# A minibinder against a probable nicotinate-nucleotide adenylyltransferase

The target is a probable nicotinate-nucleotide adenylyltransferase from Clostridia, or possibly one domain of it.

Target sequence: MRLGIYGGTFSPPHSGHVNAARSFAEAMRLDKLLIIPTFIPPHKEFREEASCEERLEMCRLAFRDIPVAEVSDIEIKRGGKSYTYETLEELSKSGDDLYFLIGTDMLLSFDRWKNPERILDLCTLCYVRRESDRELNGEIAAKISEYREKYGREPQKIDHTVTEISSSEIRRLLTNDSDCASVLPSEVLGYIKKRGLYK

Starting binder: GKYKVIVIIDGVDKRYSLEMTKEELEELLKLYEKLKESSEEGYIVYLIVRDEDDNLIIDKVKGGEPDSDFEPDEDIKKIIEFLEKVKNQ

Predicted complex (target, then binder):
Amino acid sequence: MRLGIYGGTFSPPHSGHVNAARSFAEAMRLDKLLIIPTFIPPHKEFREEASCEERLEMCRLAFRDIPVAEVSDIEIKRGGKSYTYETLEELSKSGDDLYFLIGTDMLLSFDRWKNPERILDLCTLCYVRRESDRELNGEIAAKISEYREKYGREPQKIDHTVTEISSSEIRRLLTNDSDCASVLPSEVLGYIKKRGLYK
Amino acid sequence: GKYKVIVIIDGVDKRYSLEMTKEELEELLKLYEKLKESSEEGYIVYLIVRDEDDNLIIDKVKGGEPDSDFEPDEDIKKIIEFLEKVKNQ
């Protein structure tokens, strides 16, 4: 089975995340796509932040229209610092073909991650670009070439450019009661308002 | 002249694309040298510097896999403060 993996904080998940996930699933012909929100300890004191359970629910709402998408609490259940290679090792036990999606900032720094060779052995690394990445075209190309030479693996480009949307800008708009309907799925915005999140 | 400087700080989700004088770049490099090389820090600082002719002159990275639980230490805070100061000039 072709199993995709898309991790993030998702606070909140937004239209950029959904569009990236859809493009990823289509390009890699995924049979299943796991949306994996990160663990955040409950003792964090930021009242504006959503709990792990709230982020899980928002992801279920955000990704509901991608048929192969499923939200997984695997990292939240683990409950501590979670390295990507550990999550991939656990998921690899199924014998599925793993596909792991990252953005370009993470692509540029991937070789500083814990056990990057192990990650590349366990999955096909995929990346998606943003409009702002035009100023980094040379750096992206050089890093891809470096990974090919150093690890014998070339990250796979997802043929989709994600429009600039950031969760931090969305949280700022919500704090100011500004309109977010164009960048949030309607059910996510409804949930945010119902729960009083990001005030 | 001026240097084209990109700084990516994973762990706090910040990206800077700035022009700097030689003096500003030298100050950034002093702050950068204080950062730990360790992969346990839960942040990555990627520093890219090009000259006026677009030649790559610095391509450095420090830190380790970002952690959503990361809290910036004083060295990271100083770099962020410096970059915000240059940005707002």

Nothing here has been tested at the bench: all structures and all effects on binding are computed.

## The binder's sheet and adjoining loops

The first mutant, Asp10Tyr + Ile44Trp, shows a loss of predicted affinity against the starting design, our first incumbent. The binder's Asp10 hydrogen bonds to target Ser109, though it sits near the like-charged target Asp105, and binder Ile44 rests against target Ser109 and Arg112. The mutant cannot be placed reliably on the target. Two large aromatic side chains may crowd this patch, but their effects cannot be separated.

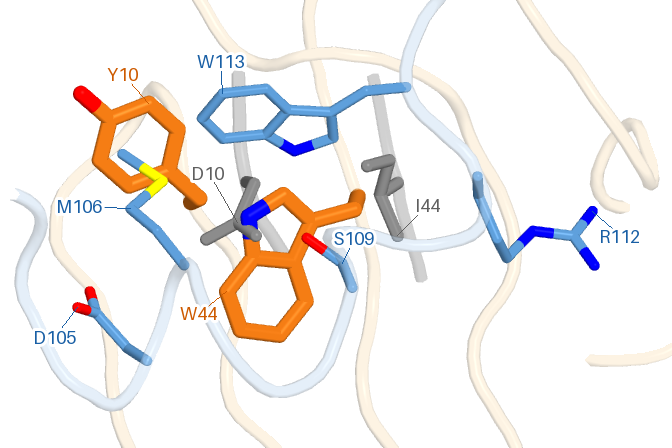
Asp10Tyr + Ile44Trp near target Asp105, Ser109 and Arg112, with old side chains gray, new ones orange and target residues blue. In every panel, a dashed line is a polar contact in that particular model; the text goes by what most predictions agree on, which may be fewer bonds.

Binding under Ile6Leu + Lys62Tyr + Gly63Trp is predicted to be severely impaired. In the incumbent, Ile6 on the first strand lies against target Glu135 and Leu136. Binder Lys62 only grazes target Arg112, while the backbone of Gly63 hydrogen bonds to it. The mutant's position is uncertain. Glycine allows backbone shapes that other residues resist, so Gly63Trp is one plausible culprit.

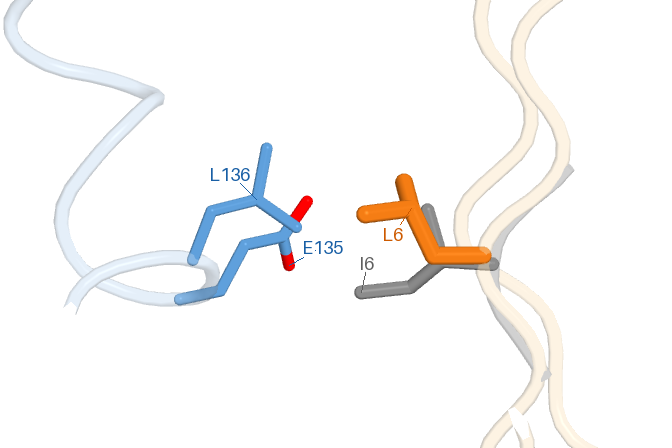
Ile6Leu beside target Glu135 and Leu136, with the mutant laid onto the earlier pose.

For Arg50Glu + Gly63Asp, the computed verdict is detrimental. The binder's Arg50, on the third strand, forms a salt bridge with target Glu139, which a glutamate cannot do. The glycine that bonds to target Arg112 is also replaced. No dependable pose emerges, and either change could be responsible.

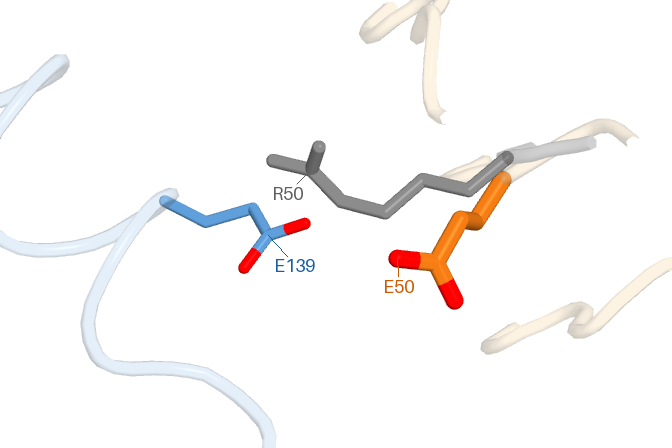
Arg50Glu opposite target Glu139, with the mutant laid onto the earlier pose.

Ile8Asn makes predicted binding much weaker. The binder's Ile8, on the first strand, presses against target Asp105, and the mutant has no trustworthy placement. This lone mutation is easier to read: asparagine is polar and less suited to a strand, so the site probably needs nonpolar bulk even though its partner is charged.

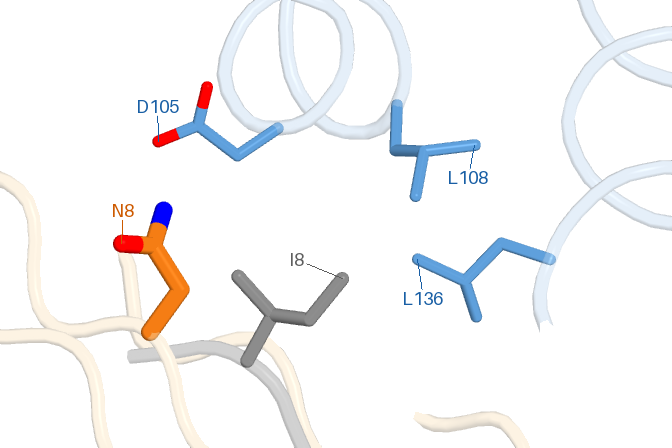
Ile8Asn among target Asp105, Leu108 and Leu136.

With Pro66Lys installed, the binder is expected to be far inferior. Its Pro66 makes no lasting contact with the target, and the mutant cannot be positioned with confidence, so contacts do not explain the result. Proline restricts its own backbone and may hold this loop in a useful shape.

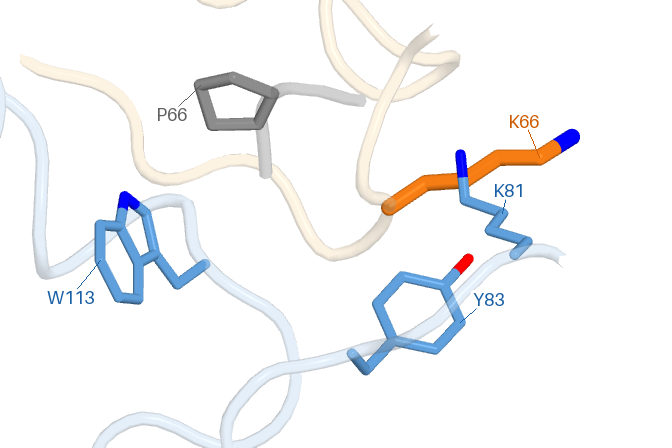
Pro66Lys near target Lys81, Tyr83 and Trp113, with the mutant laid onto the earlier pose.

Arg50Asn brings a large loss of predicted affinity. A short, neutral asparagine cannot keep the salt bridge to target Glu139, and the pose is again unresolved. Both replacements of binder Arg50 remove a long, positive side chain, which suggests that it matters. Yet the earlier mutant with glutamate here lost less, so charge alone does not account for the size of the drop.

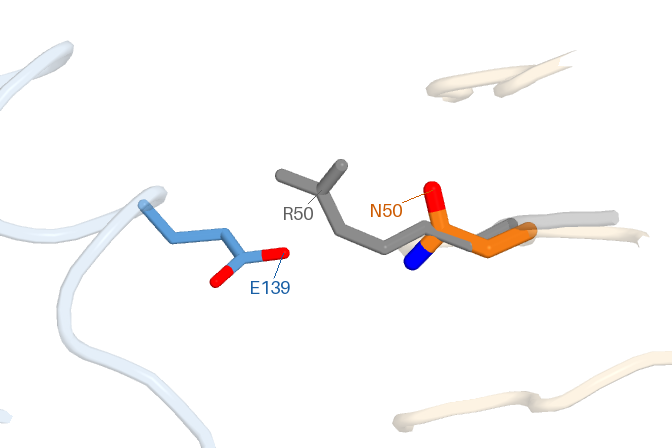
Arg50Asn opposite target Glu139, with the mutant laid onto the earlier pose.

Under Glu40Tyr + Ile48Tyr, modelled binding is badly impaired. The binder's Glu40, in a loop, only brushes target Lys81, whereas its Ile48, on the third strand, sits against target Glu139. No reliable complex is found. A tyrosine ring may be too large for position 48, although the loop mutation could contribute.

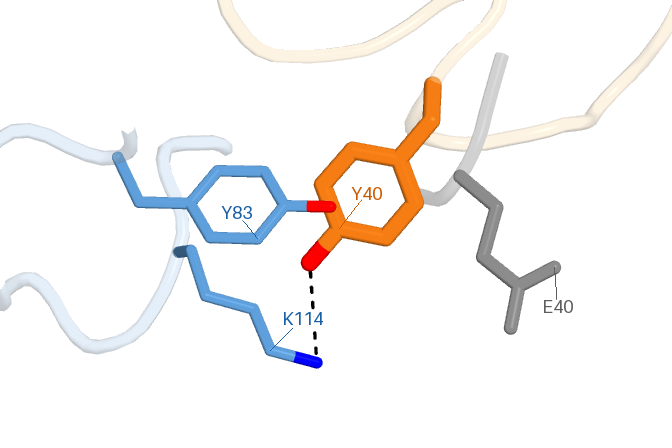
Glu40Tyr near target Tyr83 and Lys114.

The computed verdict on Ile8Ser + Ile48Tyr is strongly detrimental. The binder gives up the isoleucines that meet target Asp105 and Glu139, and its placement becomes uncertain. Serine, like asparagine, removes nonpolar bulk from position 8. That might suffice to explain the loss, so this mutant says little about Ile48Tyr itself. The starting design remains the incumbent.

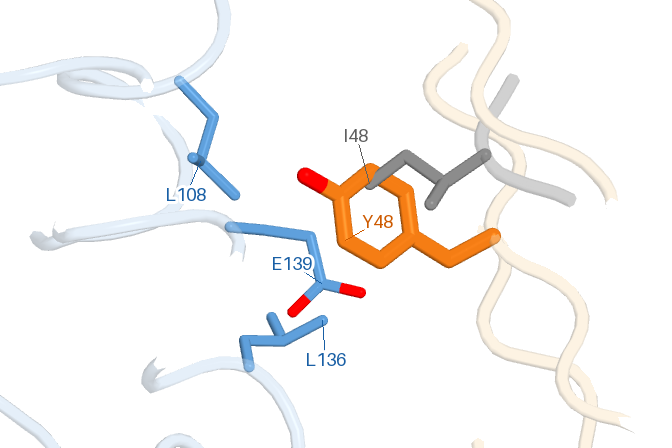
Ile48Tyr among target Leu108, Leu136 and Glu139.

## The long loop and the target's Asp105 region

Asp69Tyr makes predicted binding stronger. The binder's Asp69, in the long loop after the fourth strand, touches target Pro41 and makes a backbone hydrogen bond to target Lys44. Tyrosine keeps both and also reaches target Gly80 and Lys81, while the backbone of binder Glu40 gains a hydrogen bond to that lysine. The broad ring probably covers surface that aspartate is too short to reach. This mutant becomes the incumbent.

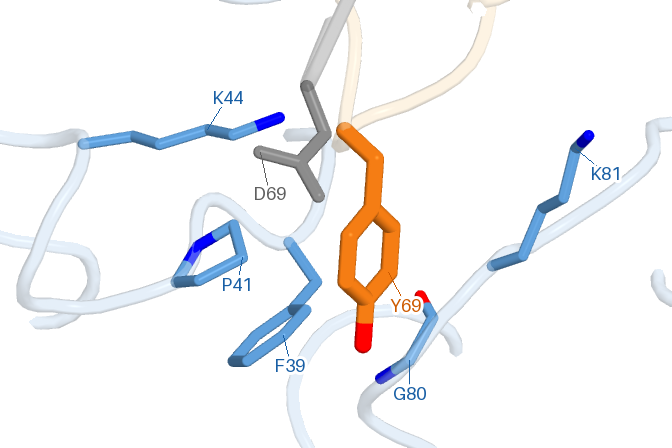
Asp69Tyr among target Phe39, Pro41, Lys44, Gly80 and Lys81.

With Ile8Val + Arg15Lys installed, the binder is predicted to be much poorer. Both mutations look conservative. However, valine only skims target Asp105 and Leu136, where Ile8 sat firmly against Asp105. On the second strand, binder Arg15 forms salt bridges with target Asp105 and Asp133 and hydrogen bonds to Ser132; of these, lysine keeps only Asp133. Arginine's wide guanidinium group can engage several partners at once, which lysine does less well. Both mutations loosen the hold on Asp105, and Tyr69 alone is carried forward.

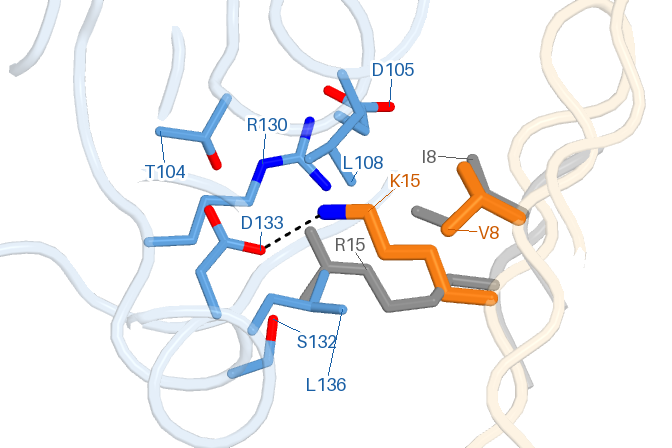
Ile8Val + Arg15Lys near target Asp105, Ser132, Asp133 and Leu136.

Asp10Ala + Asp67Ser yields a gain in predicted affinity. Alanine gives up the hydrogen bond to target Ser109, but removes a negative charge beside target Asp105 and settles against Met106. Serine loses the salt bridge to target Lys81, barely reaching it or Arg47. Elsewhere, binder Pro66 now meets target Met106 and Trp113, and the backbone of binder Gly11 bonds to target Arg47. Hydrogen bonds from binder Glu40 and Ser68, to target Lys81 and Phe39 respectively, disappear. Less repulsion and closer nonpolar contact may outweigh these losses, provided the residue at position 10 is small, unlike the earlier tyrosine. Neither mutation is tested alone, and both join the incumbent.

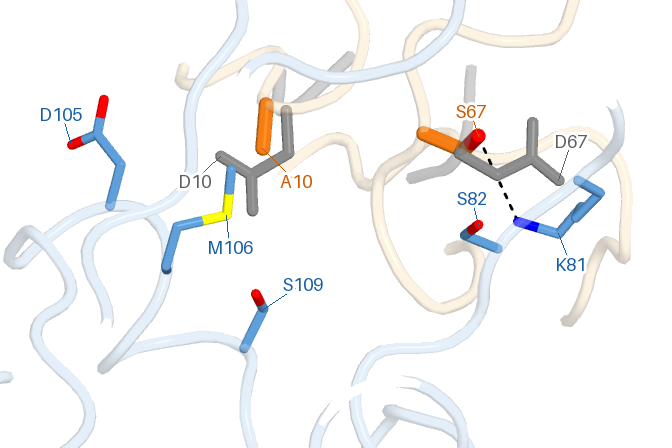
Asp10Ala + Asp67Ser near target Lys81, Asp105, Met106 and Ser109.

Binding under Tyr46Arg + Asp59Glu + Ser68Asp is predicted to improve. On the third strand, arginine keeps tyrosine's contact with target Leu108 and adds hydrogen bonds to that residue's backbone and to Ser109, despite nearby target Lys143. Binder position 59 only grazes target Glu139, before and after. In the long loop, aspartate keeps serine's contacts with target Thr38 and Ile40 and adds a hydrogen bond to Thr9. The backbone bonds from binder positions 11 and 68 to target Arg47 are lost, as is the contact of binder Lys77 with target Phe46. The new hydrogen bonds plausibly explain the gain, but the credit stays shared, and all three mutations enter the incumbent.

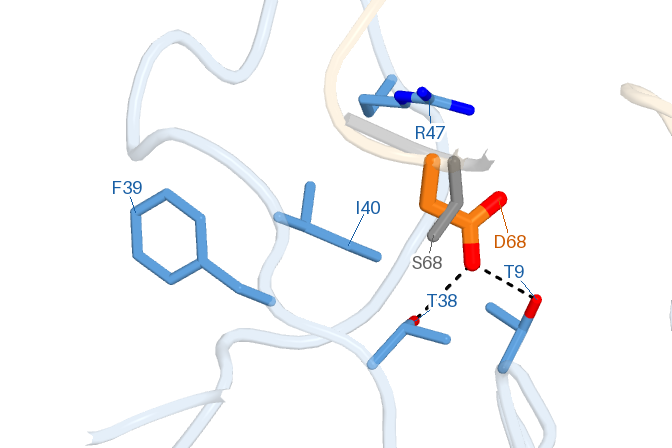
Ser68Asp among target Thr9, Thr38, Ile40 and Arg47.

## Around the target's Tyr83, Thr84 and Trp113

For Asp13Ile + Ile48Val + Glu65Asn, the computed verdict is heavily detrimental. The binder's Glu65 lies against target Tyr83 and Trp113 and hydrogen bonds to the side chain of Thr84 and the backbones of Thr84 and Lys114. The shorter asparagine is left with a backbone bond to target Arg112 and a contact with Lys114. Binder position 48 trades target Glu139 for Leu136, and position 13 loses its faint contact with target Ser166 to Ser168. Binder Pro66 and Asp68 also slip from target Met106 and Thr9, respectively. Losing Glu65 is a likely cause, though not an isolated one.

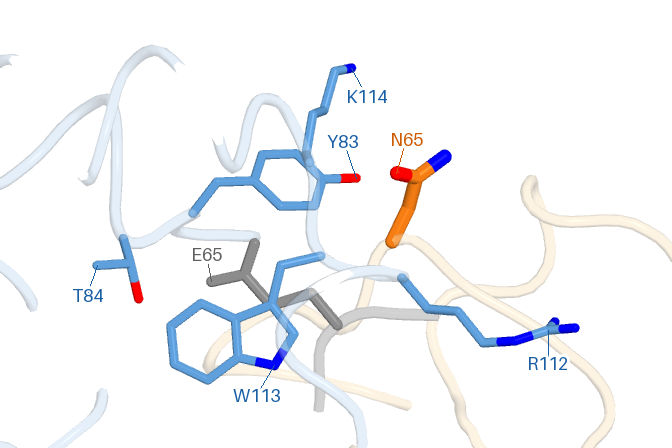
Glu65Asn near target Tyr83, Thr84, Trp113 and Lys114.

Glu40Lys + Glu71Ile makes predicted binding weaker. In this incumbent, the backbone of binder Glu40 again bonds to target Lys81, and binder Glu71 leans on target Phe46. Lysine makes no steady contact, perhaps because it approaches another positive charge, and isoleucine merely brushes target His43. Although unchanged, binder Glu65 loses target Tyr83 and Thr84, so mutations at the edge may disturb more central contacts.

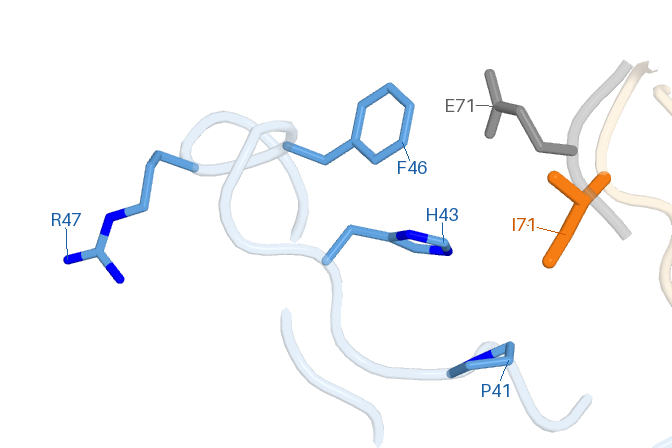
Glu71Ile near target Pro41, His43, Phe46 and Arg47.

With Lys62Tyr + Glu65Arg installed, the binder is expected to be greatly inferior. Position 62 hardly reaches target Arg112 with either side chain. Arginine at 65 behaves like asparagine, bonding to the backbone of target Arg112 and touching Lys114, but abandoning Tyr83, Thr84 and Trp113. Binder Pro66 and Asp68 slip as before. Length alone seems insufficient, probably because arginine cannot accept hydrogen bonds as a carboxylate does.

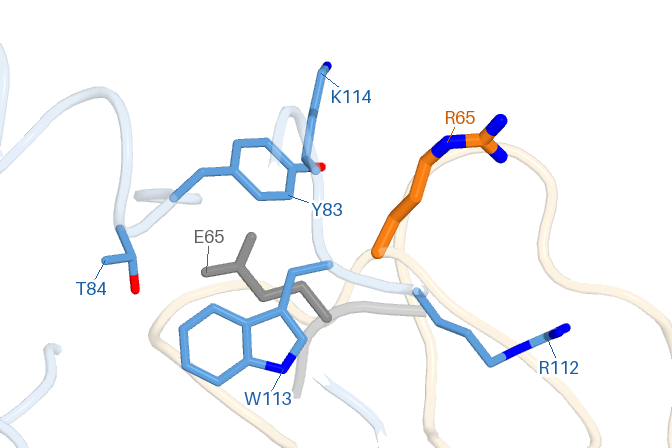
Glu65Arg near target Tyr83, Thr84, Arg112 and Lys114.

Asp13Ser + Gly64Arg gives a steep fall in predicted affinity. Serine loses the light contact of binder Asp13 with target Ser166 to Ser168, and position 64 still only grazes target Arg112. These small changes explain little. However, binder Glu65 loses its bond to the backbone of target Thr84, and binder Asp68 leaves target Thr9. Replacing the glycine may reshape the loop that carries both.

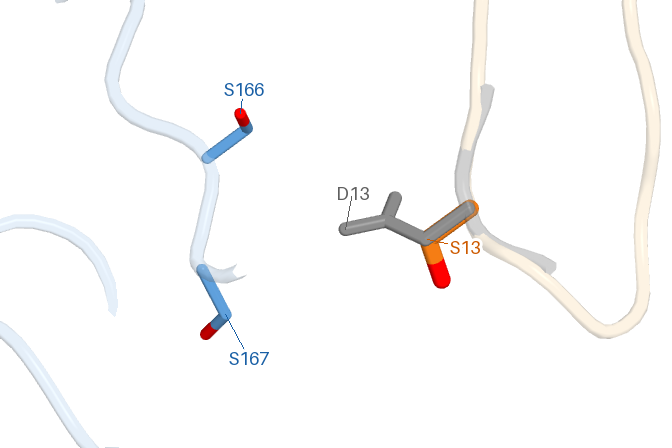
Asp13Ser beside target Ser166 and Ser167.

Modelled binding under Gly63Trp + Ser67Asp is sharply impaired. Tryptophan lies against target Arg112, but the backbone hydrogen bond made by glycine is gone. Restoring binder Asp67 does not restore its old salt bridge to target Lys81. Binder Glu65 loses a bond to target Thr84, and binder Asp68 loses its bond to target Thr38 and its contact with Ile40. Again the loop appears displaced, and either mutation may contribute.

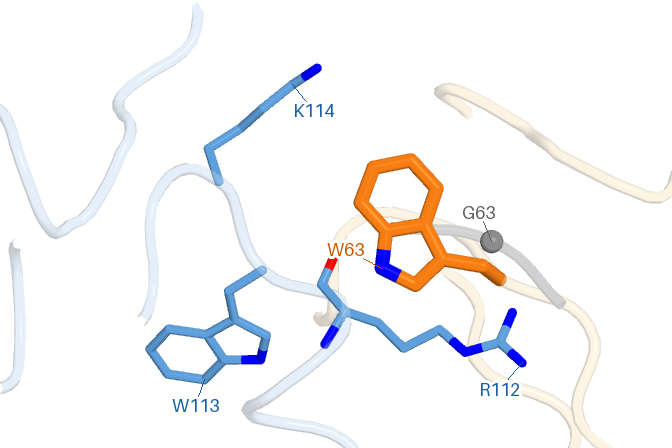
Gly63Trp beside target Arg112, Trp113 and Lys114.

The computed verdict on Ile6Leu + Glu65Asp is very unfavorable. Leucine keeps target Leu136 but loses Glu135. Aspartate retains the charge of binder Glu65 and bonds to the backbones of target Arg112 and Lys114, yet no longer reaches Tyr83, Thr84 or Trp113. With the asparagine and arginine mutants, this suggests that both length and carboxylate matter, although position 65 is never changed alone.

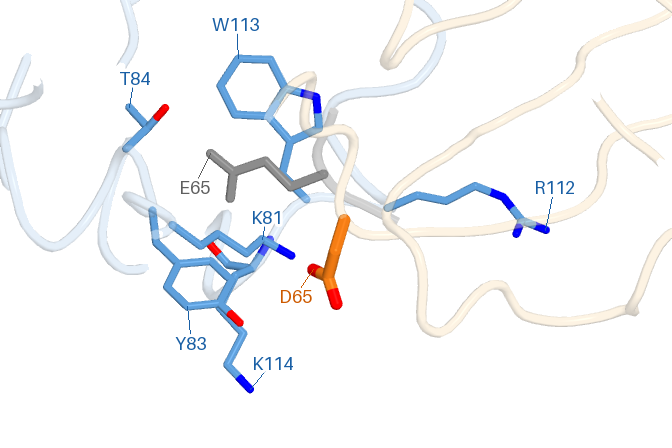
Glu65Asp near target Tyr83, Thr84, Arg112, Trp113 and Lys114.

## The whole interface

The best design carries Asp10Ala + Tyr46Arg + Asp59Glu + Asp67Ser + Ser68Asp + Asp69Tyr. It is predicted to bind far better than the starting design, with a confidently modelled interface.

Final binder: GKYKVIVIIAGVDKRYSLEMTKEELEELLKLYEKLKESSEEGYIVRLIVRDEDDNLIIEKVKGGEPSDYFEPDEDIKKIIEFLEKVKNQ

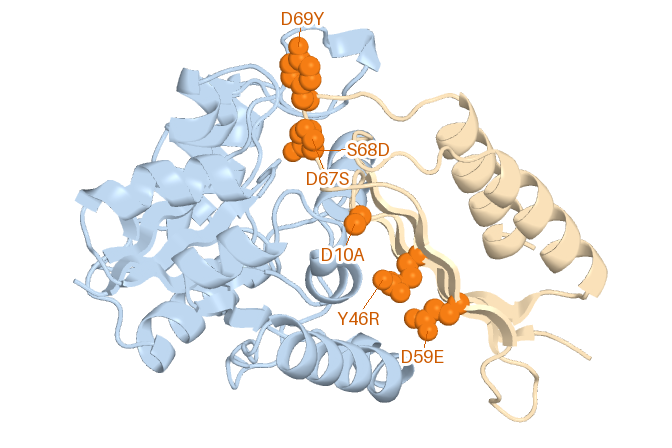
The final complex, with the target pale blue, the binder pale orange and side chains that differ from the start as orange spheres.

On the binder's sheet, the predictions favor isoleucines at 6, 8 and 48, facing target Leu136, Asp105 and Glu139, respectively. They favor arginine at 15 for target Asp105 and Asp133, at 46 for Leu108 and Ser109, and at 50 for Glu139. Nearby, binder position 10 seems best small and uncharged, against target Met106.

In the long loop, the predictions favor keeping Gly63, Gly64 and Pro66, with Glu65 reaching target Tyr83, Thr84 and Trp113. Aspartate suits binder position 68, between target Thr9 and Thr38, and tyrosine suits 69, across target Pro41, Gly80 and Lys81. The evidence is most direct for binder Ile8, Arg50, Pro66 and Tyr69, each tested by a single mutation.

The predictions argue against polar or smaller residues at binder position 8, added aromatic bulk at 10, 44, 48 or 63, and changes that pull Glu65 and Asp68 from their partners. Even conservative swaps deserve caution, since this target appears to reward side chains of just the right reach.